# Reading side-chain swaps in a nanobody against FliS

The target is FliS from Bacillota, a chaperone that assists the export of flagellin. The site is a helical surface where nonpolar side chains lie among charged ones.

Target sequence: MAINNPYQQYKQNSINTATPAELTLMLYNGAIKFSLMAKMAMEEKNIEKTNEAILRAQAIVQELNMTLNMDYEISKEFRALYTFVLEKLLDANIQKKTSIIDDEVMPILEGMRDNWKLAIEEAKKPAGVQNVGSANAGV

Starting nanobody: QVQLQESGGGLVQAGGSLRLSCAVSGISLSLLSVYWYRQAPGKQRELVAIINTDDDTLYADSAKGRFTISRDNTKNTVYLQMDNLKPEDTAVYYCNARRLGKQYWGQGTQVTVSS

Here is the predicted structure of the unmutated complex.
């Protein structure tokens, strides 16, 4: 009985060949997903699902935080944002207050994800195209 | 300049189906995460379904197995297919789009499910 089918190998190969920026995008999407799962669980008044979803979102944001390369000045700002998100996920869970997710967590995560996605798409442009016109075509 | 317009609401009997549309203008739908909310009279607005920019979807427990969110980027429109409707699904349904920390709201479409 085959445990690894070709579809599973294809998904694993895509993850294994992803650039660090693509892996970061996957983490942003995961943090967003679990933050939204926590919001839905709060609306359903399901404490167990809320706690689980918050913990999973925090684990992902902590992974983002722990993998920062502090050699770059911008990484100080990313650390501050990740630290704030971690605190607000905790606050939302303690208070069971979906507005903290909506107003304080999601704008940061979605903003960072959207900017990261734009950076990845810009990096995929053909290497043989050099001038300003090619850069503008990618906008 | 970004505008959202919901349509497709109406009156339907229990067990029936409706397909809601959220037409987006002023920005490409491919750049947006789109959320469907609903609000029944006297109740808080609740999240029903989400489609993210990577087409991953999430559903509230009340919607799972009955509702399907999808997008058509060529029509710049998000859909909410609602099957096996129940009187408890009666509400105004709103689409909400999000990009770079900004939110955009439609005006809502009424769904009424009679028993």
């Amino acid at each position: 009985m085959a445990i690894n089918n070709p579809y599973q190998q294809y998904k694993q190969n895509s993850i294994n060949t992803a650039t660090p920026a693509e892996l970061t995008l996957m983490l942003y999407n995961g943090a967003i997903k679990f933050s939204l799962m926590a919001k839905m669980a709060m609306e359903e008044k399901n404490i167990e699902k809320t706690n689980e979803a918050i913990l999973r979102a925090q684990a992902i944001v902590q992974e983002l935080n722990m993998t920062l390369n502090m050699d770059y000045e911008i990484s100080k700002e990313f650390r501050a944002l990740y630290t704030f998100v971690l605190e607000k996920l905790l606050d939302a869970n303690i208070q069971k207050k979906t507005s903290i997710i909506d107003d304080e967590v999601m704008p940061i995560l979605e903003g960072m994800r959207d900017n990261w996605k734009l950076a990845i798409e810009e990096a995929k442009k053909p290497a043989g195209v050099q001038n300003v016109g090619s850069a503008n075509a990618g906008v | 300049q970004v505008q959202l317009q919901e349509s497709g609401g109406g009156l339907v009997q229990a067990g029936g189906s409706l397909r809601l549309s959220c037409a987006v203008s002023g920005i490409s739908l491919s750049l947006l995460s789109v959320y469907w909310y609903r609000q029944a009279p006297g109740k808080q607005r609740e999240l029903v379904a989400i489609i993210n920019t990577d087409d991953d979807t999430l559903y509230a427990d009340s919607a799972k197995g009955r509702f399907t969110i999808s997008r058509d980027n060529t029509k710049n429109t998000v859909y909410l297919q609602m099957d096996n409707l129940k009187p408890e699904d009666t509400a105004v349904y709103y689409c909400n789009a999000r990009r770079l920390g900004k939110q955009y709201w439609g005006q809502g479409t009424q769904v009424t499910v009679s028993s």

Structures and outcomes here are all computed, so every statement about binding is a prediction and none is a measurement. Numbering is sequential along each chain, without an antibody scheme.

Each candidate makes one swap in the binder and is compared with the reference, the best design so far. The starting nanobody is the first reference.

## R99->Y

Q: Binder R99, in CDR3, only grazes target D114 and L118. Is the binder predicted to bind better or worse after R99->Y?

A: Better, and this candidate becomes the reference. Y99 packs against target D114, while binder D54 gains a salt bridge to target K11. The ring may help, or the benefit may come from removing a flexible, charged side chain that contributes little.

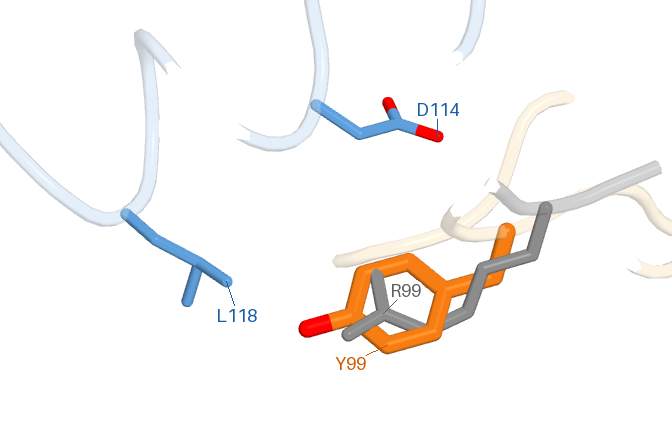
R99->Y beside target D114 and L118, with the old side chain gray, the new one orange and target residues blue. Each close-up shows one of several predicted models, with close polar atoms joined by dashes; only those that persist from model to model count as bonds in the text.

## T53->K

Q: Binder T53, in CDR2, lightly touches target N29, R113, D114 and K117. Would T53->K be worth keeping for predicted binding?

A: No, it declines sharply, and the candidate has no reliable pose. A long, positive lysine probably sits poorly so close to target R113 and K117.

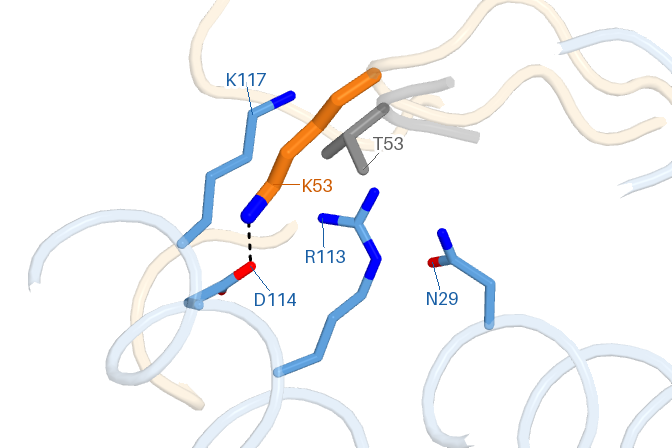
T53->K with target N29, R113, D114 and K117.

## R98->I

Q: Binder R98, in CDR3, forms a salt bridge with target E110. Does R98->I improve modelled recognition of the target?

A: No, recognition worsens greatly, and the binder's placement becomes uncertain. Isoleucine has neither the reach nor the charge to pair with a carboxylate, which may cost the loop an anchor.

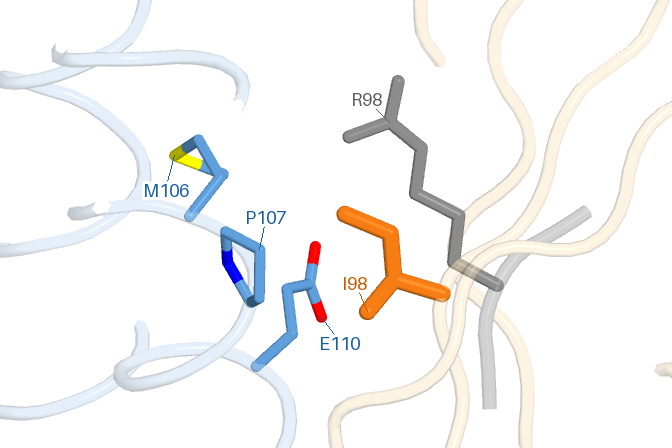
R98->I near target M106, P107 and E110.

## Y35->I

Q: Binder Y35, in CDR1, rests on target L36 and hydrogen-bonds to target E110. Does Y35->I leave predicted affinity intact?

A: No, affinity drops, so tyrosine stays. I35 makes no lasting contact with the target. The shorter, branched side chain seems unable to span the gap that the tyrosine ring fills.

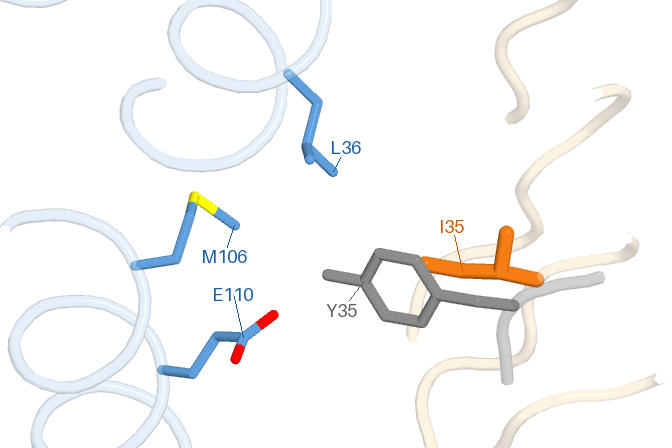
Y35->I with target L36, M106 and E110.

## N52->I

Q: Binder N52, in CDR2, just brushes target I32 and R113. Should we expect better or worse binding after N52->I?

A: Better, and the swap joins the reference. I52 packs against target N29, I32 and K33, probably because a compact nonpolar side chain suits I32 and the hydrocarbon stem of K33. Nearby, binder T53 settles against target N29, and the salt bridge to target K11 passes from binder D54 to D56.

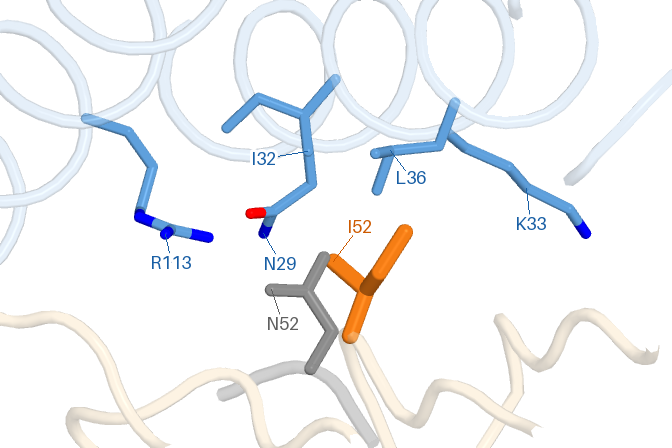
N52->I among target N29, I32, K33, L36 and R113.

## S33->T

Q: Binder S33, in CDR1, hydrogen-bonds to target R113. If S33->T were adopted, would it benefit predicted binding?

A: Yes, binding improves, and T33 is carried forward. The hydrogen bond remains, and binder R98 now packs against target P107 and E110. Threonine keeps the hydroxyl and adds a methyl group, which may steady the neighbouring loops.

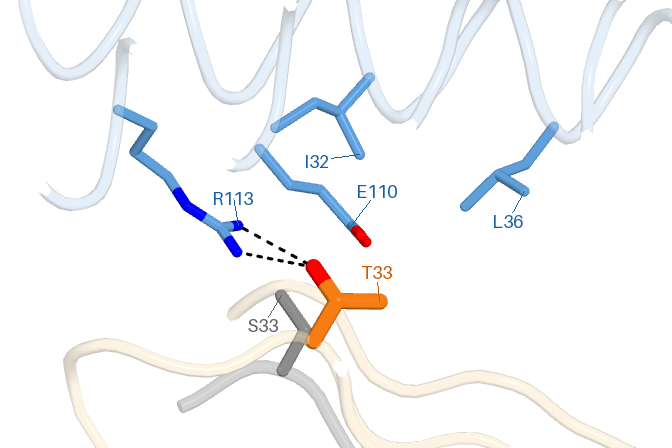
S33->T with target I32, L36, E110 and R113.

## L58->M

Q: Binder L58, in CDR2, lies against target L36, M37 and M40. Is L58->M predicted to improve recognition?

A: No, recognition is much worse, and leucine stays. M58 packs against target K33, L36 and M37 but leaves M40. That modest shift hardly explains so large a loss, though leucine's branched shape may fit better than a flexible, unbranched chain.

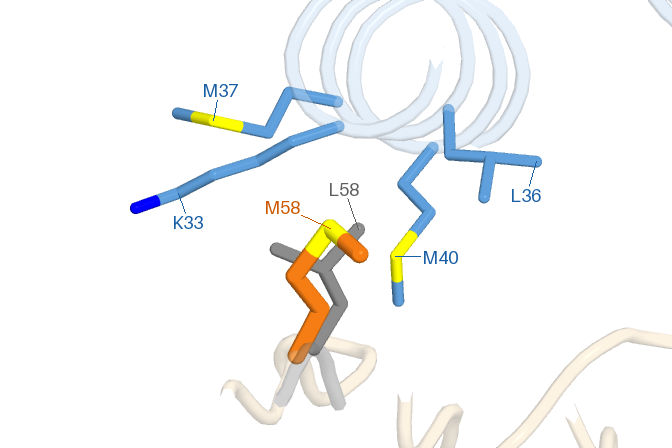
L58->M facing target K33, L36, M37 and M40.

## L31->I

Q: Binder L31, in CDR1, leans on target K117. Does computed affinity survive L31->I intact?

A: No, it drops, and the reference stands. I31 only skims target D114 and K117, and binder R98 loses its packing on target P107. Moving the branch closer to the backbone probably shortens the side chain's useful reach.

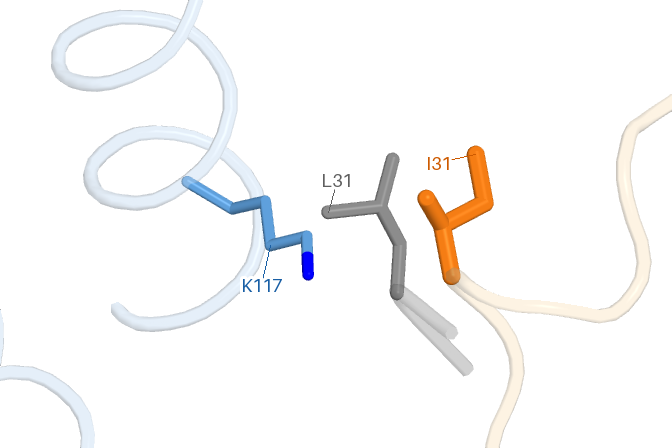
L31->I beside target K117.

## Y35->H

Q: In the reference, binder Y35 still packs against target L36 and hydrogen-bonds to target E110. Is modelled binding better or worse after Y35->H?

A: Far worse, so the swap is dropped. H35 scarcely reaches target L36, the bond to E110 is gone, and binder R98 comes away from target P107. Histidine is aromatic but smaller, and together with the isoleucine result this suggests that the position needs tyrosine's length and broad ring.

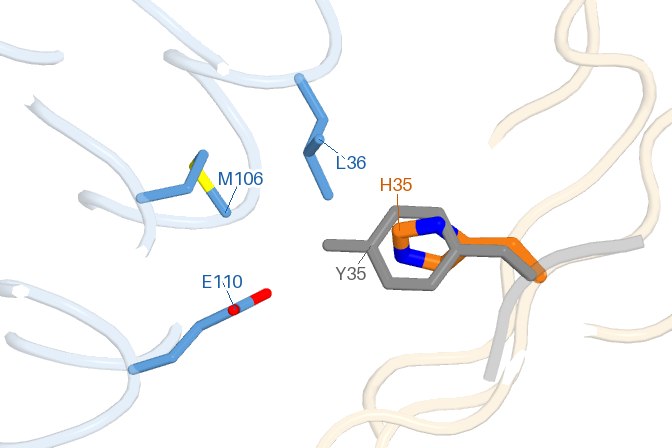
Y35->H with target L36, M106 and E110.

## L58->T

Q: Binder L58 covers the nonpolar patch of target L36, M37 and M40. Would L58->T be worth adopting for predicted binding?

A: No, binding declines steeply. T58 reaches target M37 and M40 but not L36. Binder L31 and R98 also lose packing, and R98 ends up near the like charge of target K39. Threonine is probably too small and polar for the patch, and a salt bridge gained between binder D61 and target K49 does not compensate.

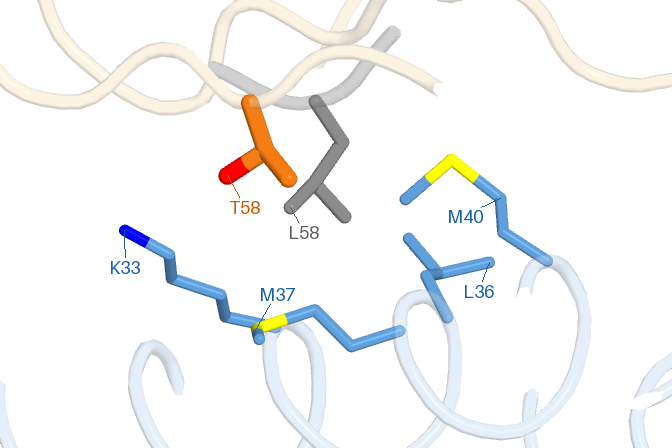
L58->T facing target K33, L36, M37 and M40.

## R98->E

Q: Binder R98 now packs against target P107 and E110, forms a salt bridge with E110, and hydrogen-bonds to the backbone of target D102. Does R98->E give better predicted recognition?

A: No, recognition worsens severely, with no dependable pose. Glutamate would bring negative charge toward an already acidic surface. Since neutral isoleucine also fares badly, losing arginine's long, positive side chain is the likely common cause.

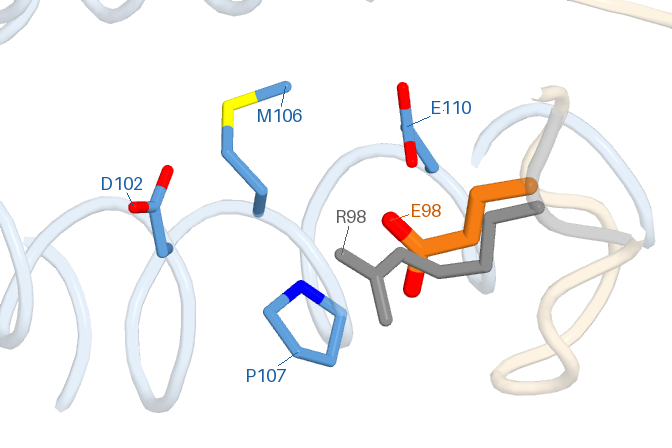
R98->E, with the candidate laid onto the reference's pose, near target D102, M106, P107 and E110.

## L58->K

Q: Binder L58 contacts target L36, M37 and M40. Does L58->K preserve the expected affinity?

A: No, affinity falls a long way, and no convincing pose emerges. Lysine would put a charge on a nonpolar patch, close to positive target K33, and both features probably count against it.

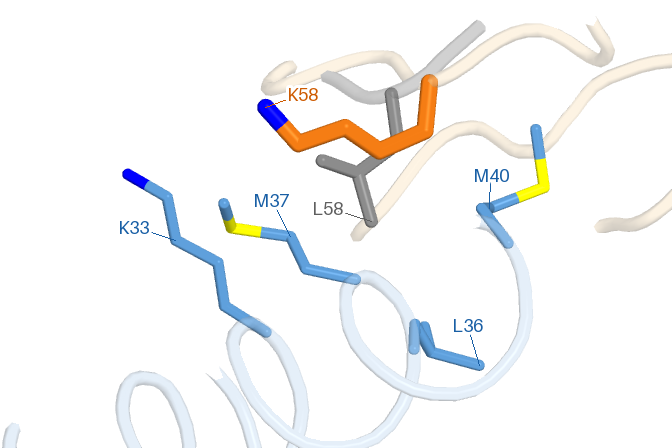
L58->K with target K33, L36, M37 and M40.

## Y99->I

Q: Binder Y99 packs against target D114. Would predicted binding be better or worse after Y99->I?

A: Neither, it should be similar, and the reference keeps tyrosine. I99 has no persistent target contact, so the ring's packing appears dispensable here. The earlier gain at this position may owe more to removing arginine than to adding tyrosine.

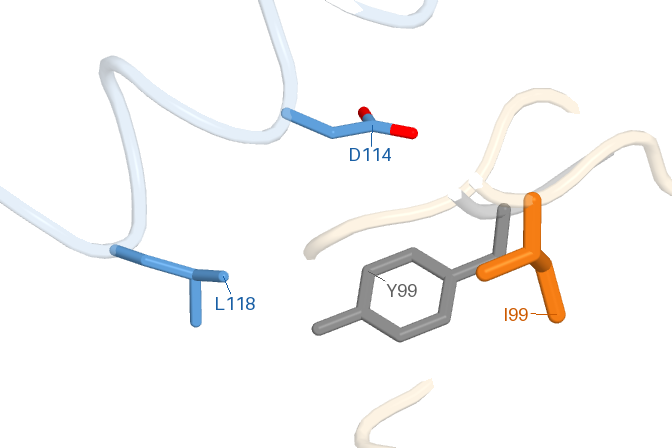
Y99->I beside target D114 and L118.

## L58->F

Q: Binder L58 sits against target L36, M37 and M40. Going by the predictions, would L58->F be worth keeping?

A: No, binding declines heavily, and the complex cannot be placed with confidence. Phenylalanine is nonpolar, but its rigid ring may be too bulky. Along with methionine, it suggests that shape matters here as well as hydrophobicity.

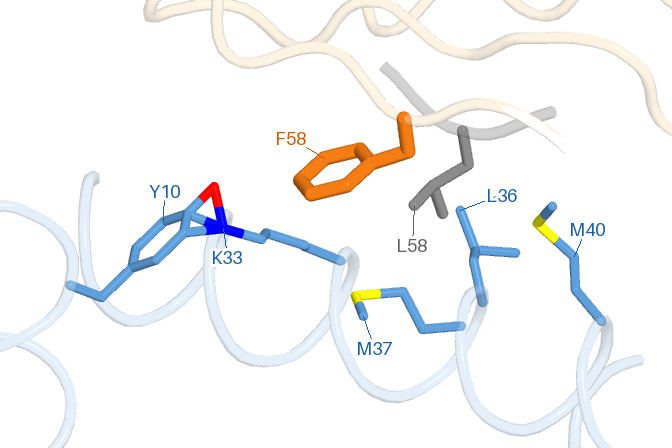
L58->F with target Y10, K33, L36, M37 and M40.

## Y59->K

Q: Binder Y59, in CDR2, makes only glancing contact with target M40. Does Y59->K improve computed recognition?

A: No; recognition is essentially unaffected, and the reference is unchanged. K59 touches target M40 just as lightly. This side chain probably points mostly away from the interface, so it tolerates a charge that its neighbour at 58 does not.

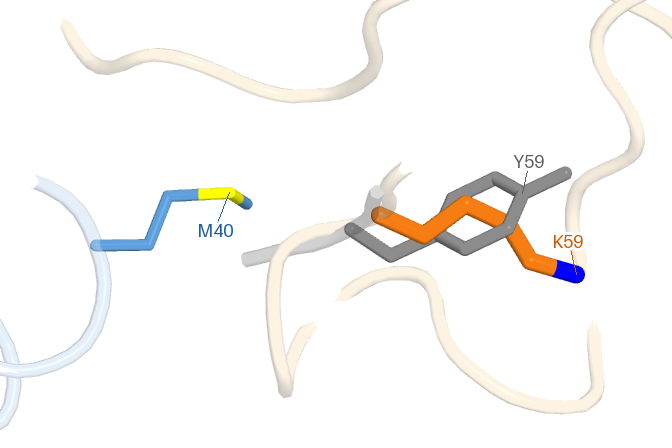
Y59->K near target M40.

## I52->F

Q: In the current reference, binder I52 packs against target K33 and L36. Does I52->F leave modelled affinity intact?

A: No, affinity drops markedly, so isoleucine stays. F52 touches the same target residues, and binder D54 even gains a salt bridge to target K33. The contacts do not explain the loss, although the larger ring may fit the space less well.

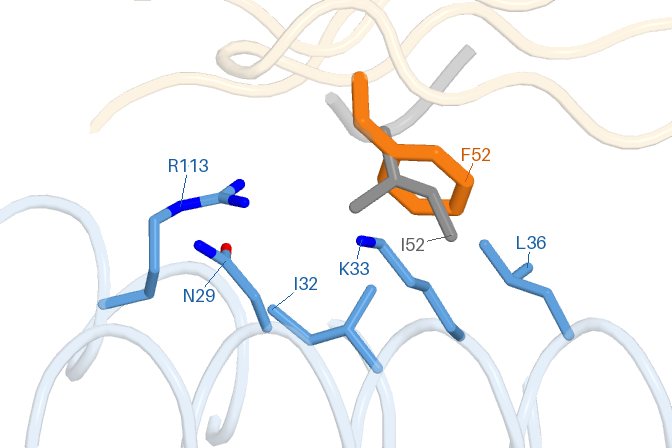
I52->F among target N29, I32, K33, L36 and R113.

## L58->D

Q: Binder L58 spans target L36, M37 and M40. Is the binder expected to bind better or worse after L58->D?

A: Much worse, and the swap is set aside. D58 holds on to target M37 alone, and binder L31, D56 and R98 all lose packing. A short, charged side chain probably leaves the patch poorly covered, and burying its carboxylate would be costly.

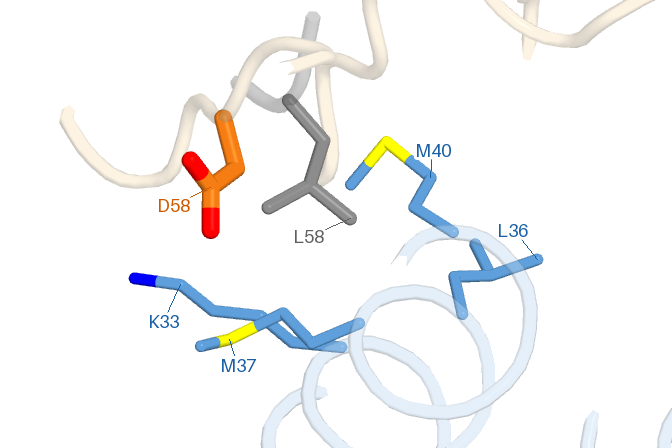
L58->D facing target K33, L36, M37 and M40.

## D54->N

Q: Binder D54, in CDR2, has no stable target contact in the current reference. If D54->N were adopted, would it be worth keeping for predicted binding?

A: Yes, binding improves greatly, and this candidate becomes the reference. N54 packs against target N29, and the interface rearranges. Binder T53 takes over from T33 in hydrogen-bonding to target R113, and binder L47 gains contact with target E43. Binder Y35 loses its bond to target E110 but packs against target K39, while binder L31 leaves target K117. Removing an unpaired charge may let CDR2 settle closer, though no single contact accounts for the gain.

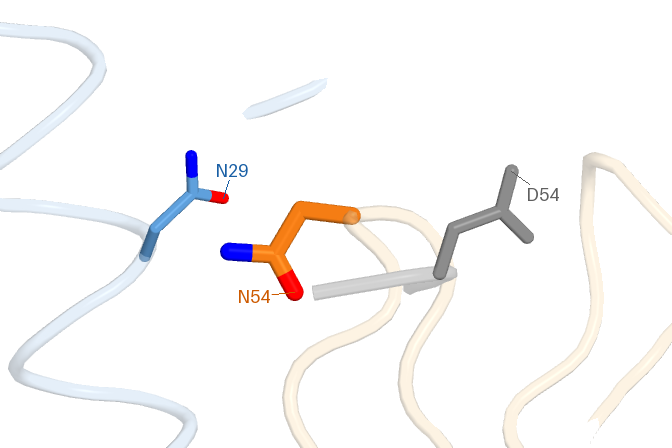
D54->N beside target N29, with the previous binder laid onto the new pose.

## The resulting design

The best design overall carries S33->T, N52->I, D54->N and R99->Y. It is predicted to bind far better than the starting nanobody, with a confidently modelled interface.

Final nanobody: QVQLQESGGGLVQAGGSLRLSCAVSGISLSLLTVYWYRQAPGKQRELVAIIITNDDTLYADSAKGRFTISRDNTKNTVYLQMDNLKPEDTAVYYCNARYLGKQYWGQGTQVTVSS

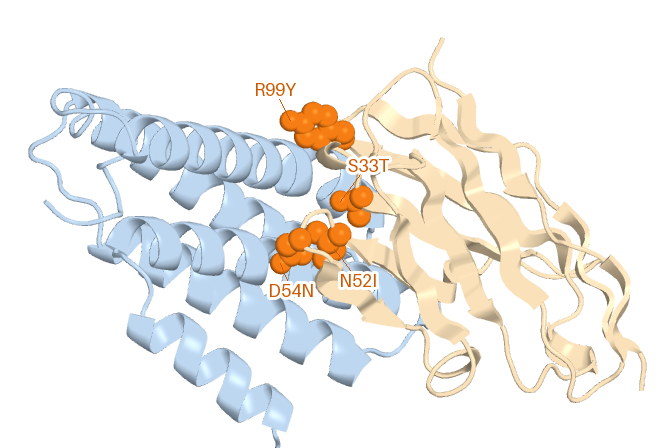
The whole final complex, with the target pale blue, the binder pale orange and side chains that differ from the start as orange spheres.

## What FliS wants from a binder

The predictions favor closely fitted nonpolar side chains over target I32, L36, M37 and M40. Binder 58 wants leucine, since every replacement tried is far worse, and 52 prefers isoleucine to asparagine or phenylalanine. Binder 35 favors tyrosine, apparently for its reach and packing, as its hydrogen bond is absent from the final model. Binder L47 and I50 also cover this patch but are untested.

Around the patch, the predictions favor arginine at binder 98, which pairs with target E110 in earlier models and D102 in the final one. They also favor threonine at 33 and 53, neutral asparagine at 54, and leucine over isoleucine at 31. Positions 59 and 99 are more forgiving, though tyrosine beats arginine at 99.

The changes to avoid, on these predictions, are charge or altered shape at binder 58, phenylalanine at 52, a shorter side chain at 35, lysine at 53, and the loss of arginine at 98.